# Reading a nanobody interface with an antibiotic biosynthesis monooxygenase

The starting design is a nanobody of 112 residues, modelled with its CDRs and part of its framework lying across two helices and a loop of an antibiotic biosynthesis monooxygenase from an Actinomycetes bacterium. All structures and outcomes here are computed, and none has been confirmed by experiment.

Starting design: EVQLVESGGGLVQAGGSLRLSCVASGILLSNSAVAWYRQPPGNERDWVATIGKKIAVEADSVKGRFTVSRDNAKNTLYLQMNSLEPEDTATYYCWDNRAKIWGQGTLVTVSS

Target: MWARVSTYQFPHENVDQTLDQFNEALGSLAEPGLKRAELLVDRQSGKGMTITVWESEDALQASVDAANRIRSGAADASGASILDVQHYELVRDEAY

Predicted complex (target, then binder):
């Protein structure tokens, strides 16, 4: 499996509204092969992160254009800054 | 049985318009993020448009010409295609990410 990890700076005044925008954006990601999505925040610093996990590298790559449009829309609507977007191979995935 | 059924494809001249429909049964599209994809002859399936609860986005190659929409009362996804060009020739598929299913596809042929 493969992952896209995106990091953000959220505006400190409207963190909950920003989280609502990013929850909606992740819920609109409709690309084949999506296995899960996570939204993380450090409320003290306003740093945020989304992690999307995909069944294959091909599924991850096929999702790039849709994901870019959806991410930019959420950032623009909330005033968040997109800091980084990187792709990773998921080498360990275990639930306890 | 969960199904997605596309319709509205056909032969159209360049500059023309078509509206594609994708009717769902066995699931509610309002609970899903749903998308249009297309597969040109001899090529890979490409993303065209996605609609979630509040968000509708189209690929750069079709932005301004194609519009995705949904009618929740009819459980139907739409793709309005305007200003069609020969490169838009493809089989168009709908995809529901919650049910993990494709429709059968509808062929659009754009002639010059």
């Amino acid at each position: 499996m493969w992952a896209r990890v995106s990091t953000y700076q959220f505006p400190h005044e409207n963190v909950d509204q920003t989280l609502d925008q990013f929850n909606e954006a992740l819920g609109s990601l409709a690309e084949p092969g999506l296995k899960r999505a996570e939204l993380l925040v450090d409320r003290q610093s306003g740093k945020g992160m989304t992690i999307t996990v995909w069944e294959s590298e091909d599924a991850l790559q096929a999702s790039v254009d849709a994901a870019n449009r959806i991410r930019s829309g959420a950032a623009d609507a909330s005033g968040a800054s997109i800091l980084d977007v990187q792709h990773y191979e998921l080498v360990r995935d275990e639930a306890y | 049985e969960v199904q997605l059924v596309e319709s509205g494809g056909g032969l159209v001249q360049a500059g023309g318009s078509l509206r594609l429909s994708c009717v769902a049964s066995g699931i509610l599209l309002s609970n899903s993020a749903v998308a249009w994809y297309r597969q040109p002859p001899g090529n890979e399936r490409d993303w065209v448009a996605t609609i979630g609860k509040k968000i509708a986005v189209e690929a750069d190659s079709v932005k301004g010409r194609f519009t995705v929409s949904r009618d929740n009362a009819k459980n139907t996804l739409y793709l309005q295609m305007n200003s069609l060009e020969p490169e838009d020739t493809a089989t168009y598929y709908c995809w529901d990410n919650r049910a993990k299913i494709w429709g059968q596809g509808t062929l659009v042929t754009v002639s010059s």

Numbering runs sequentially along each chain, without an antibody scheme. The binder's K54 and I55 lie along the target helix carrying E24, A25 and S28, while its W47, V57, E58, D60 and K63 gather around the target's R69 on a second helix. The target's loop from L29 to P32 meets the binder's A33, Y37, T50, W95, N97 and W102.

Each trial makes one change to the binder and is compared with the reference, the best design up to that point.

## 1. N97D

Is N97D, in CDR3, predicted to gain affinity? No, predicted affinity falls, and the starting design remains the reference.

N97 hydrogen-bonds to the backbone of target L29 and rests against target A30. With aspartate, the binder cannot be placed reliably. Aspartate has a similar shape but cannot donate a side-chain hydrogen bond, and its negative charge may be unwelcome near target E31.

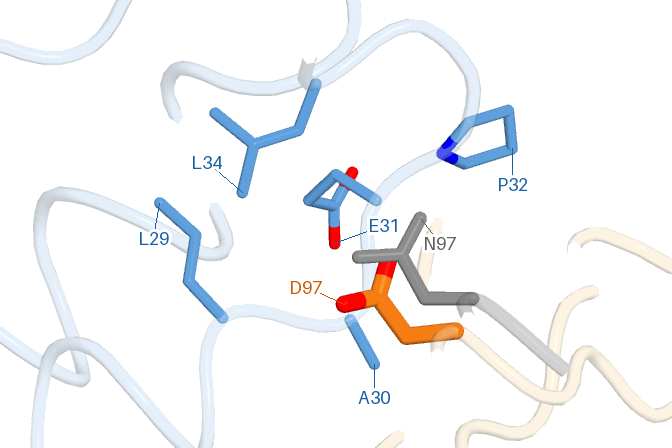
N97D beside target L29 to P32 and L34, with the old side chain gray, the new one orange and the target's residues blue. These views use one predicted model apiece and draw its polar contacts as dashes; some don't hold up in repeat predictions, and the text doesn't count them.

## 2. G52Q

What is the verdict on G52Q, in CDR2? It is unfavorable, with much weaker binding predicted.

G52 only grazes target S28, and the glutamine variant has no dependable bound structure. Glycine fits tight spaces and allows unusual backbone angles, so a side chain here probably crowds the helix or distorts the CDR.

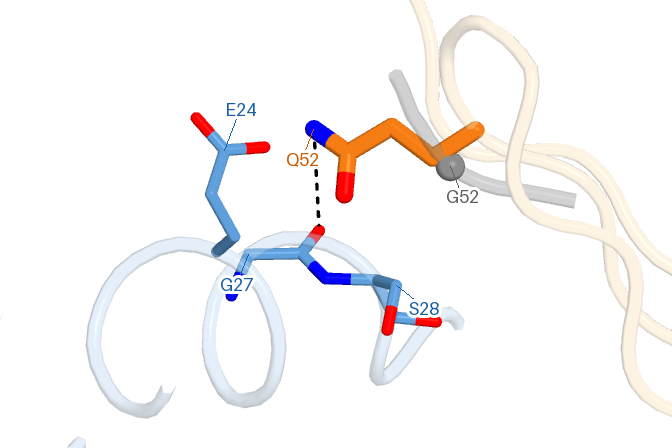
G52Q near target E24, G27 and S28.

## 3. A59G

True or false: A59G, in CDR2, would outperform the reference in predicted binding. False, the two roughly tie, and the change is not kept.

Alanine and glycine both just brush target R69. The binder's I55 loses contact with target S28, at little apparent cost. The methyl group at position 59 seems to contribute little.

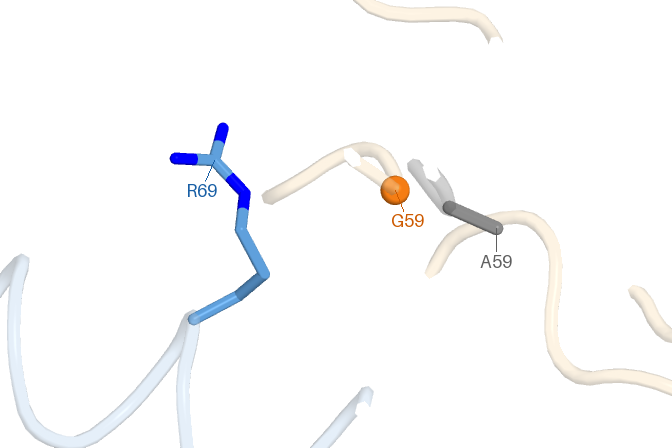
A59G next to target R69.

## 4. I55S

How does I55S, in CDR2, affect recognition of the target? Predicted recognition suffers badly.

I55 nestles against target E24, A25 and S28, whereas the serine variant finds no convincing placement. Isoleucine can cover a patch of helix built partly from small residues. Serine is probably too short and polar to do that job.

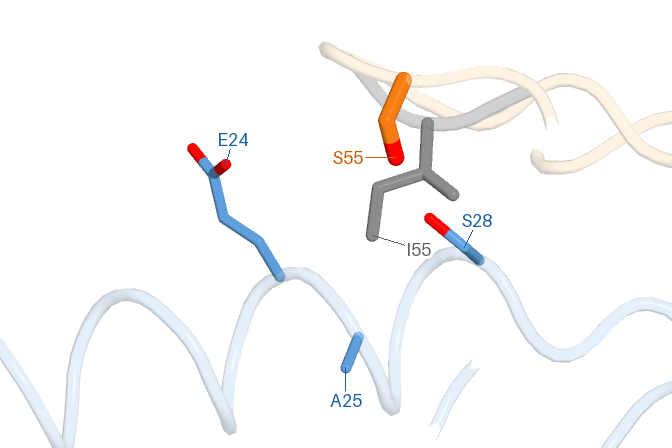
I55S by target E24, A25 and S28.

## 5. K54R

Is K54R, in CDR2, expected to raise affinity? No, predicted affinity is about the same, so lysine stays.

Both residues lean on target E24 and hydrogen-bond to it through their own backbone. Arginine adds a salt bridge with target D20. Exposed salt bridges compete with water and restrict flexible side chains, which may be why the extra contact brings no clear gain.

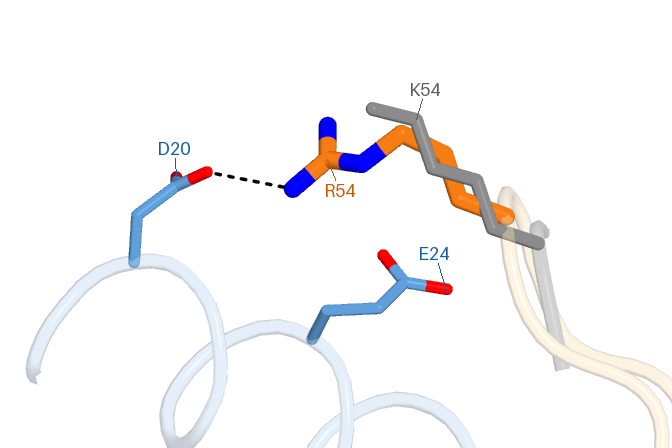
K54R with target D20 and E24.

## 6. T50I

Where does T50I, in CDR2, leave binding? It is unfavorable, with weaker binding predicted.

T50 hydrogen-bonds to target E31. Isoleucine replaces that bond with close contacts to target A30, E31 and I70, and the binder's W95 loses its hydrogen bond to the backbone of target A30. The added nonpolar bulk apparently fails to repay the loss of polar partners.

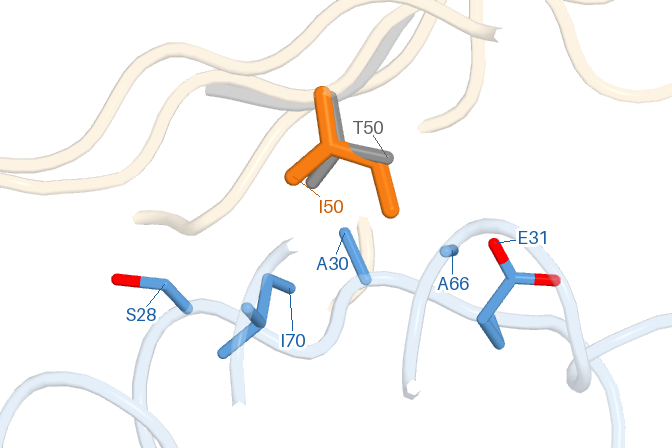
T50I among target S28, A30, E31, A66 and I70.

## 7. G52D

True or false: G52D is predicted to bind better than the reference. False, it falls far behind.

Glycine's light touch on target S28 again gives way to an uncertain complex. Since both a neutral and an acidic replacement fare badly, limited room or a need for glycine's backbone freedom is a likelier explanation than charge alone.

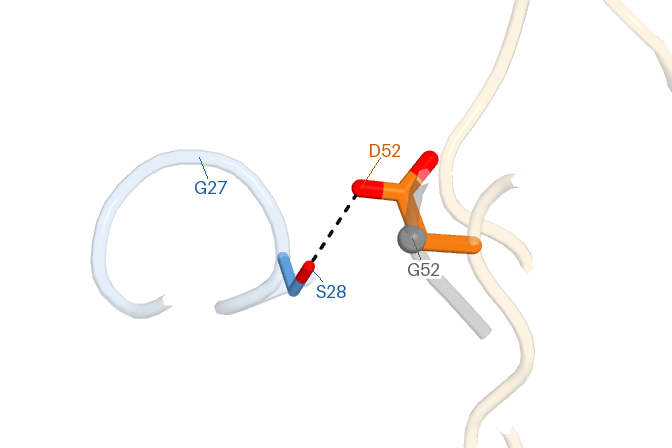
G52D near target G27 and S28.

## 8. V34N

What does V34N, in CDR1, do to recognition? Predicted recognition improves, and this variant becomes the reference.

Valine and asparagine each make only glancing contact with target A30, so the contacts do not explain the gain. An indirect effect is possible, perhaps on how CDR1 holds the binder's neighbouring A33.

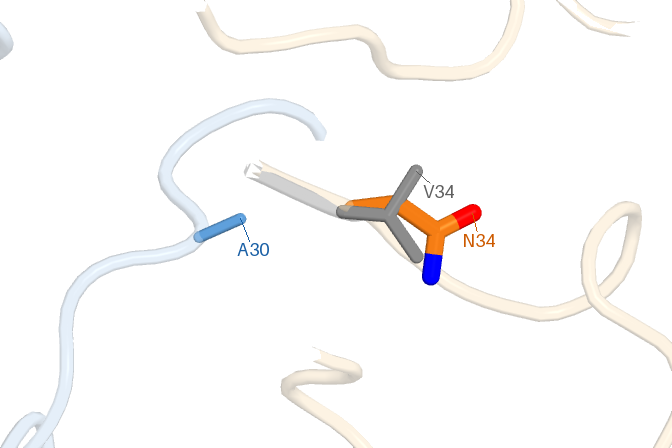
V34N near target A30.

## 9. E58R

Does E58R, in CDR2, improve predicted affinity? No, it reduces it greatly.

E58 hydrogen-bonds to target R69 through its backbone, which arginine could in principle also do, yet the variant cannot be positioned with confidence. Reversing the charge may make this region, which already holds the binder's K63, too positive for target R69. It could also unsettle the CDR itself.

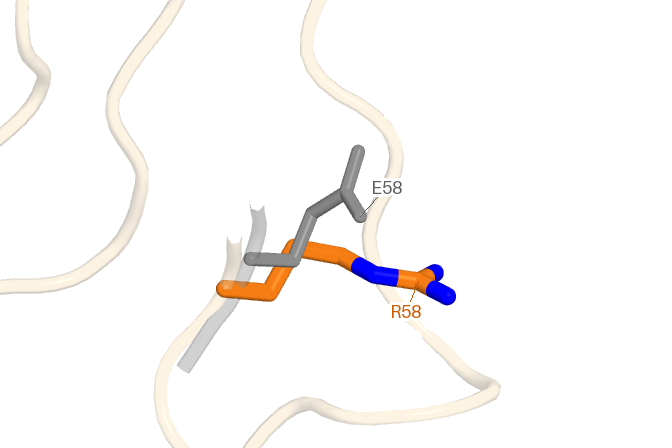
E58R, with no target residue close enough to be drawn.

## 10. K100N

What is the verdict on K100N, in CDR3? It is unfavorable, with a large predicted loss of binding.

K100 merely skims target L34, but with asparagine the whole placement becomes uncertain. So slight a contact does not account for the loss. Lysine may support the shape of CDR3 or offer useful positive charge to an acidic target.

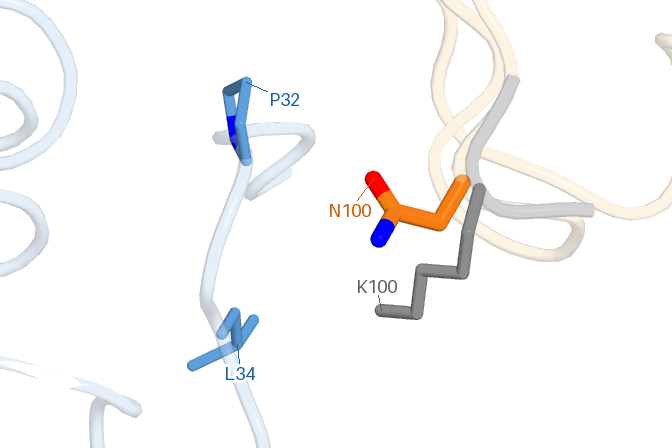
K100N near target P32 and L34, with the variant laid onto the earlier design's pose.

## 11. V57I

True or false: V57I, in CDR2, would beat the reference in predicted binding. False, it underperforms.

Valine and isoleucine both sit against target R69 and I70. Isoleucine adds a carbon but reaches no new partner. The unchanged contacts leave the cause open, though the space may already be well filled by valine.

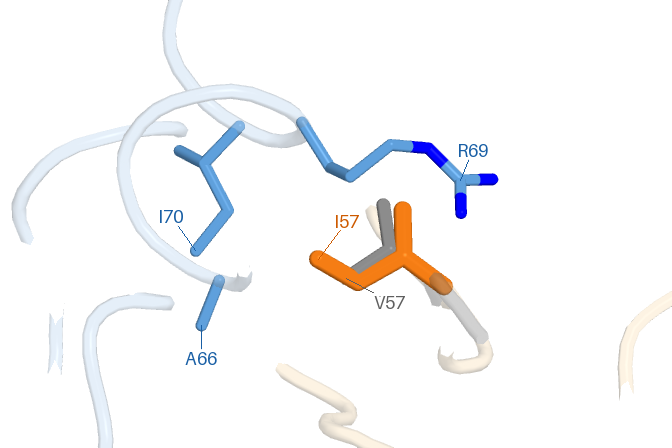
V57I by target A66, R69 and I70.

## 12. N97Q

How well is the target recognised after N97Q? Predicted recognition improves, and the new reference carries both V34N and N97Q.

Asparagine hydrogen-bonds to the backbone of target L29 and touches target A30. Glutamine, one carbon longer, lies against both and bonds to the backbone of target E31 instead.

Its neighbours adjust too. The binder's Y37 gains a hydrogen bond to the backbone of target A30 as W95 loses one, W95 gains contact with target E31, and T50 loses its bond to that glutamate. A neutral amide with longer reach seems to suit this loop's exposed backbone, although the benefit cannot be assigned to any one bond.

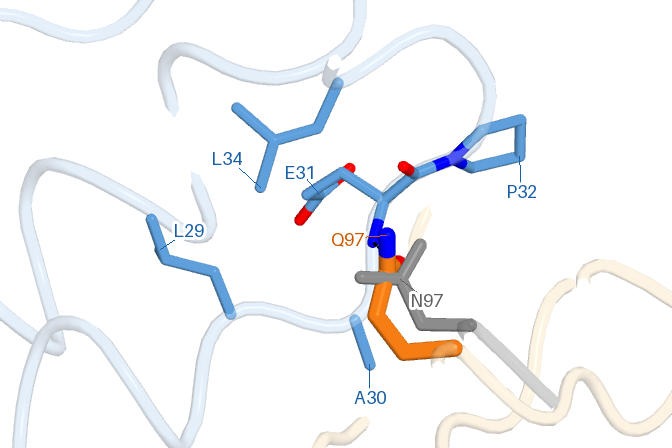
N97Q alongside target L29 to P32 and L34.

## 13. L28D

Is L28D, in CDR1, a predicted gain in affinity? No, it makes no real difference and is not carried forward.

Neither leucine nor aspartate keeps up any contact with the target. Even a switch from nonpolar to charged is tolerated, probably because the position lies away from the interface.

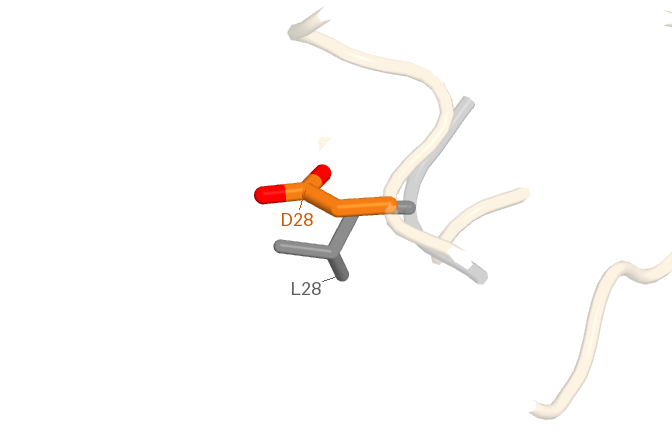
L28D, with no target residue near enough to be drawn.

## 14. K54Y

How does binding fare with K54Y? It fares poorly, with a large loss predicted.

Tyrosine keeps lysine's backbone hydrogen bond and contact with target E24, and also reaches target D20 and Q21. Elsewhere, however, the binder's A33 parts from target A30, Y37 from target P32, and I55 from target E24. The rigid ring may shift the binder at the expense of those contacts. Since arginine is tolerated, this acidic stretch seems to prefer a flexible, positive side chain.

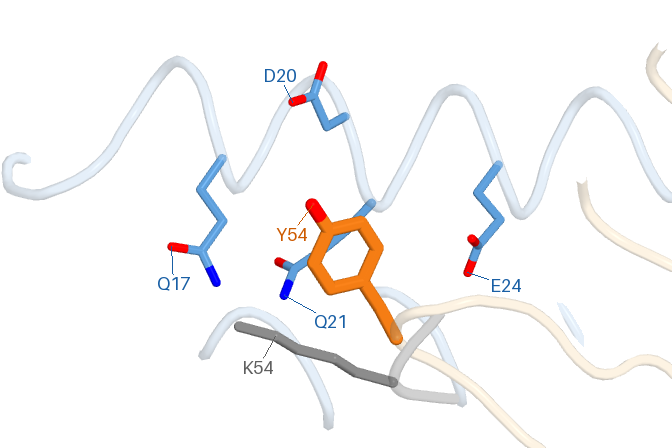
K54Y with target Q17, D20, Q21 and E24, the old binder laid onto the new pose.

## 15. A33V

True or false: A33V, in CDR1, would top the reference in modelled binding. False, it does far worse.

Valine touches target S28 and A30 just as alanine does. Yet the binder's I55 loses target A25, V57 loses target R69, and W95 loses target E31. The two extra methyl groups probably act as a wedge, holding other parts of the interface apart.

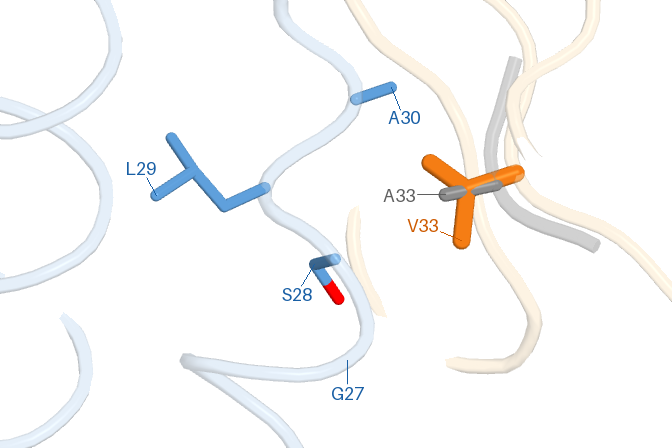
A33V against target G27, S28, L29 and A30.

## 16. Q97V

What happens to recognition with Q97V? Predicted recognition suffers heavily.

Valine keeps only the contact with target A30, giving up glutamine's contact with target L29 and its bond to the backbone of target E31. The binder's T50 and W95 recover their earlier hydrogen bonds, while Y37's bond and W95's close packing with target A30 disappear. Like aspartate, valine has no side-chain hydrogen-bond donor, which suggests that this loop favors one at position 97.

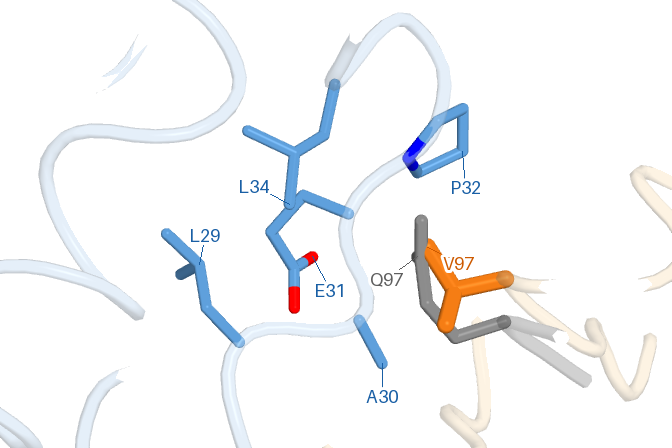
Q97V beside target L29 to P32 and L34.

## 17. V57Q

Would V57Q be expected to increase affinity? No, predicted affinity drops sharply.

In the current reference, V57 rests against target R69. With glutamine, no trustworthy arrangement emerges. Taken with the milder loss from isoleucine, this suggests a site suited to a compact nonpolar group, where extra length and polarity are both costly.

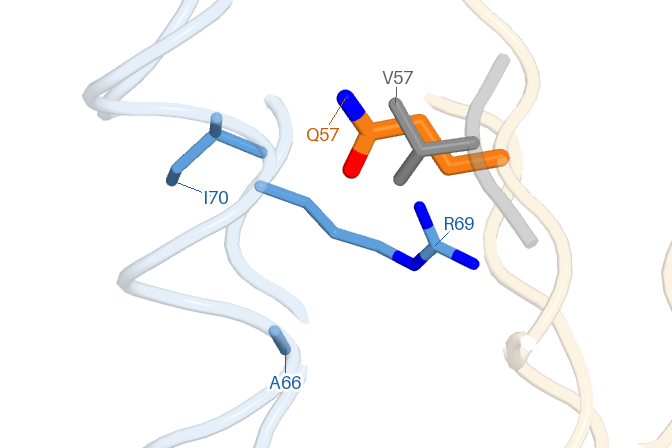
V57Q near target A66, R69 and I70.

## 18. K53G

What is the verdict on K53G, in CDR2? It is unfavorable, with weaker binding predicted.

In the reference, the backbone of K53 hydrogen-bonds to target E24, but glycine hardly reaches that residue. A backbone bond can still depend on the side chain. A second glycine next to the binder's G52 may loosen the turn, and it also removes a positive charge near an acidic helix.

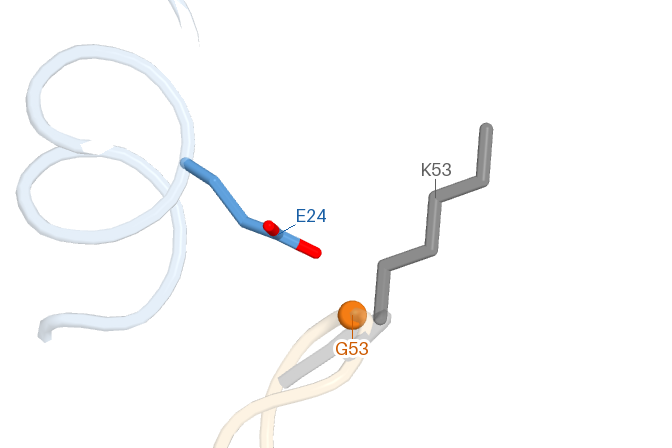
K53G next to target E24.

## 19. W95K

True or false: W95K, in CDR3, would outdo the reference in predicted binding. False, it trails by a wide margin.

W95 spreads across target A30, E31 and P32. Lysine holds no lasting contact, and the binder adopts a different pose. Although lysine could in principle pair with the target's glutamate, this loop appears to need the broad, flat surface of a ring.

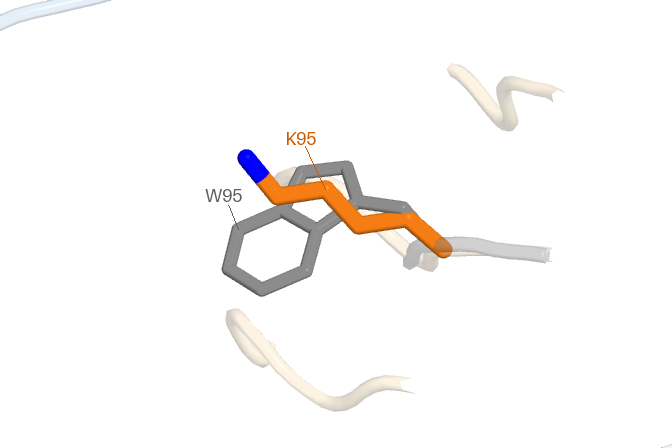
W95K with the old binder laid onto the new pose and no target residue close enough to be drawn.

## What the predictions favor

The best design is the reference from trial 12, carrying V34N and N97Q. It is predicted to bind far better than the starting design, although confidence in its modelled interface is only moderate.

Final design: EVQLVESGGGLVQAGGSLRLSCVASGILLSNSANAWYRQPPGNERDWVATIGKKIAVEADSVKGRFTVSRDNAKNTLYLQMNSLEPEDTATYYCWDQRAKIWGQGTLVTVSS

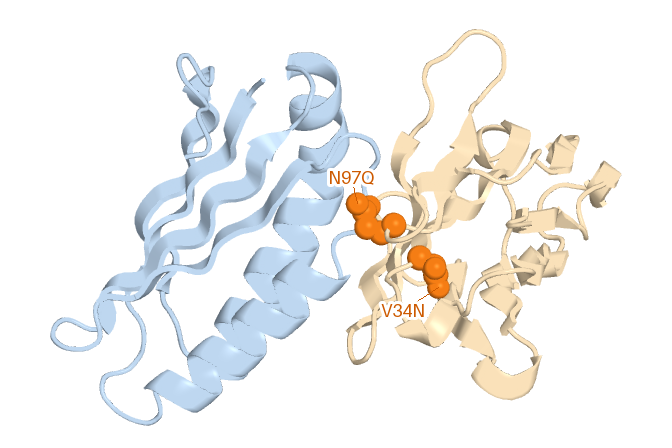
The whole final complex, with the target pale blue, the binder pale orange and the side chains that differ from the start as orange spheres.

At the target's loop from L29 to P32, the predictions favor a binder with a broad aromatic side chain at 95 and a neutral amide at 97, where glutamine does best. The binder's Y37 and W102 also cover target P32, though neither is varied. Threonine is preferred to isoleucine at binder position 50.

Along the helix carrying target E24 and S28, they favor nonpolar bulk at binder position 55, lysine over glycine at 53, and lysine or arginine at 54. The binder's A33 and G52 are best left small.

Around target R69, they favor compact valine at binder position 57 and glutamate over arginine at 58, alongside the untested W47 contact and D60 salt bridge. Asparagine at binder position 34 and lysine at 100 are also preferred, for reasons the contacts do not reveal, while 28 and 59 tolerate the changes tried.

The things to avoid are extra bulk where the fit is close, loss of the hydrogen-bond donor at 97, and stripping away the large side chains at 55 and 95. More contacts at one residue are no guarantee of better predicted binding, especially when they cost contacts elsewhere.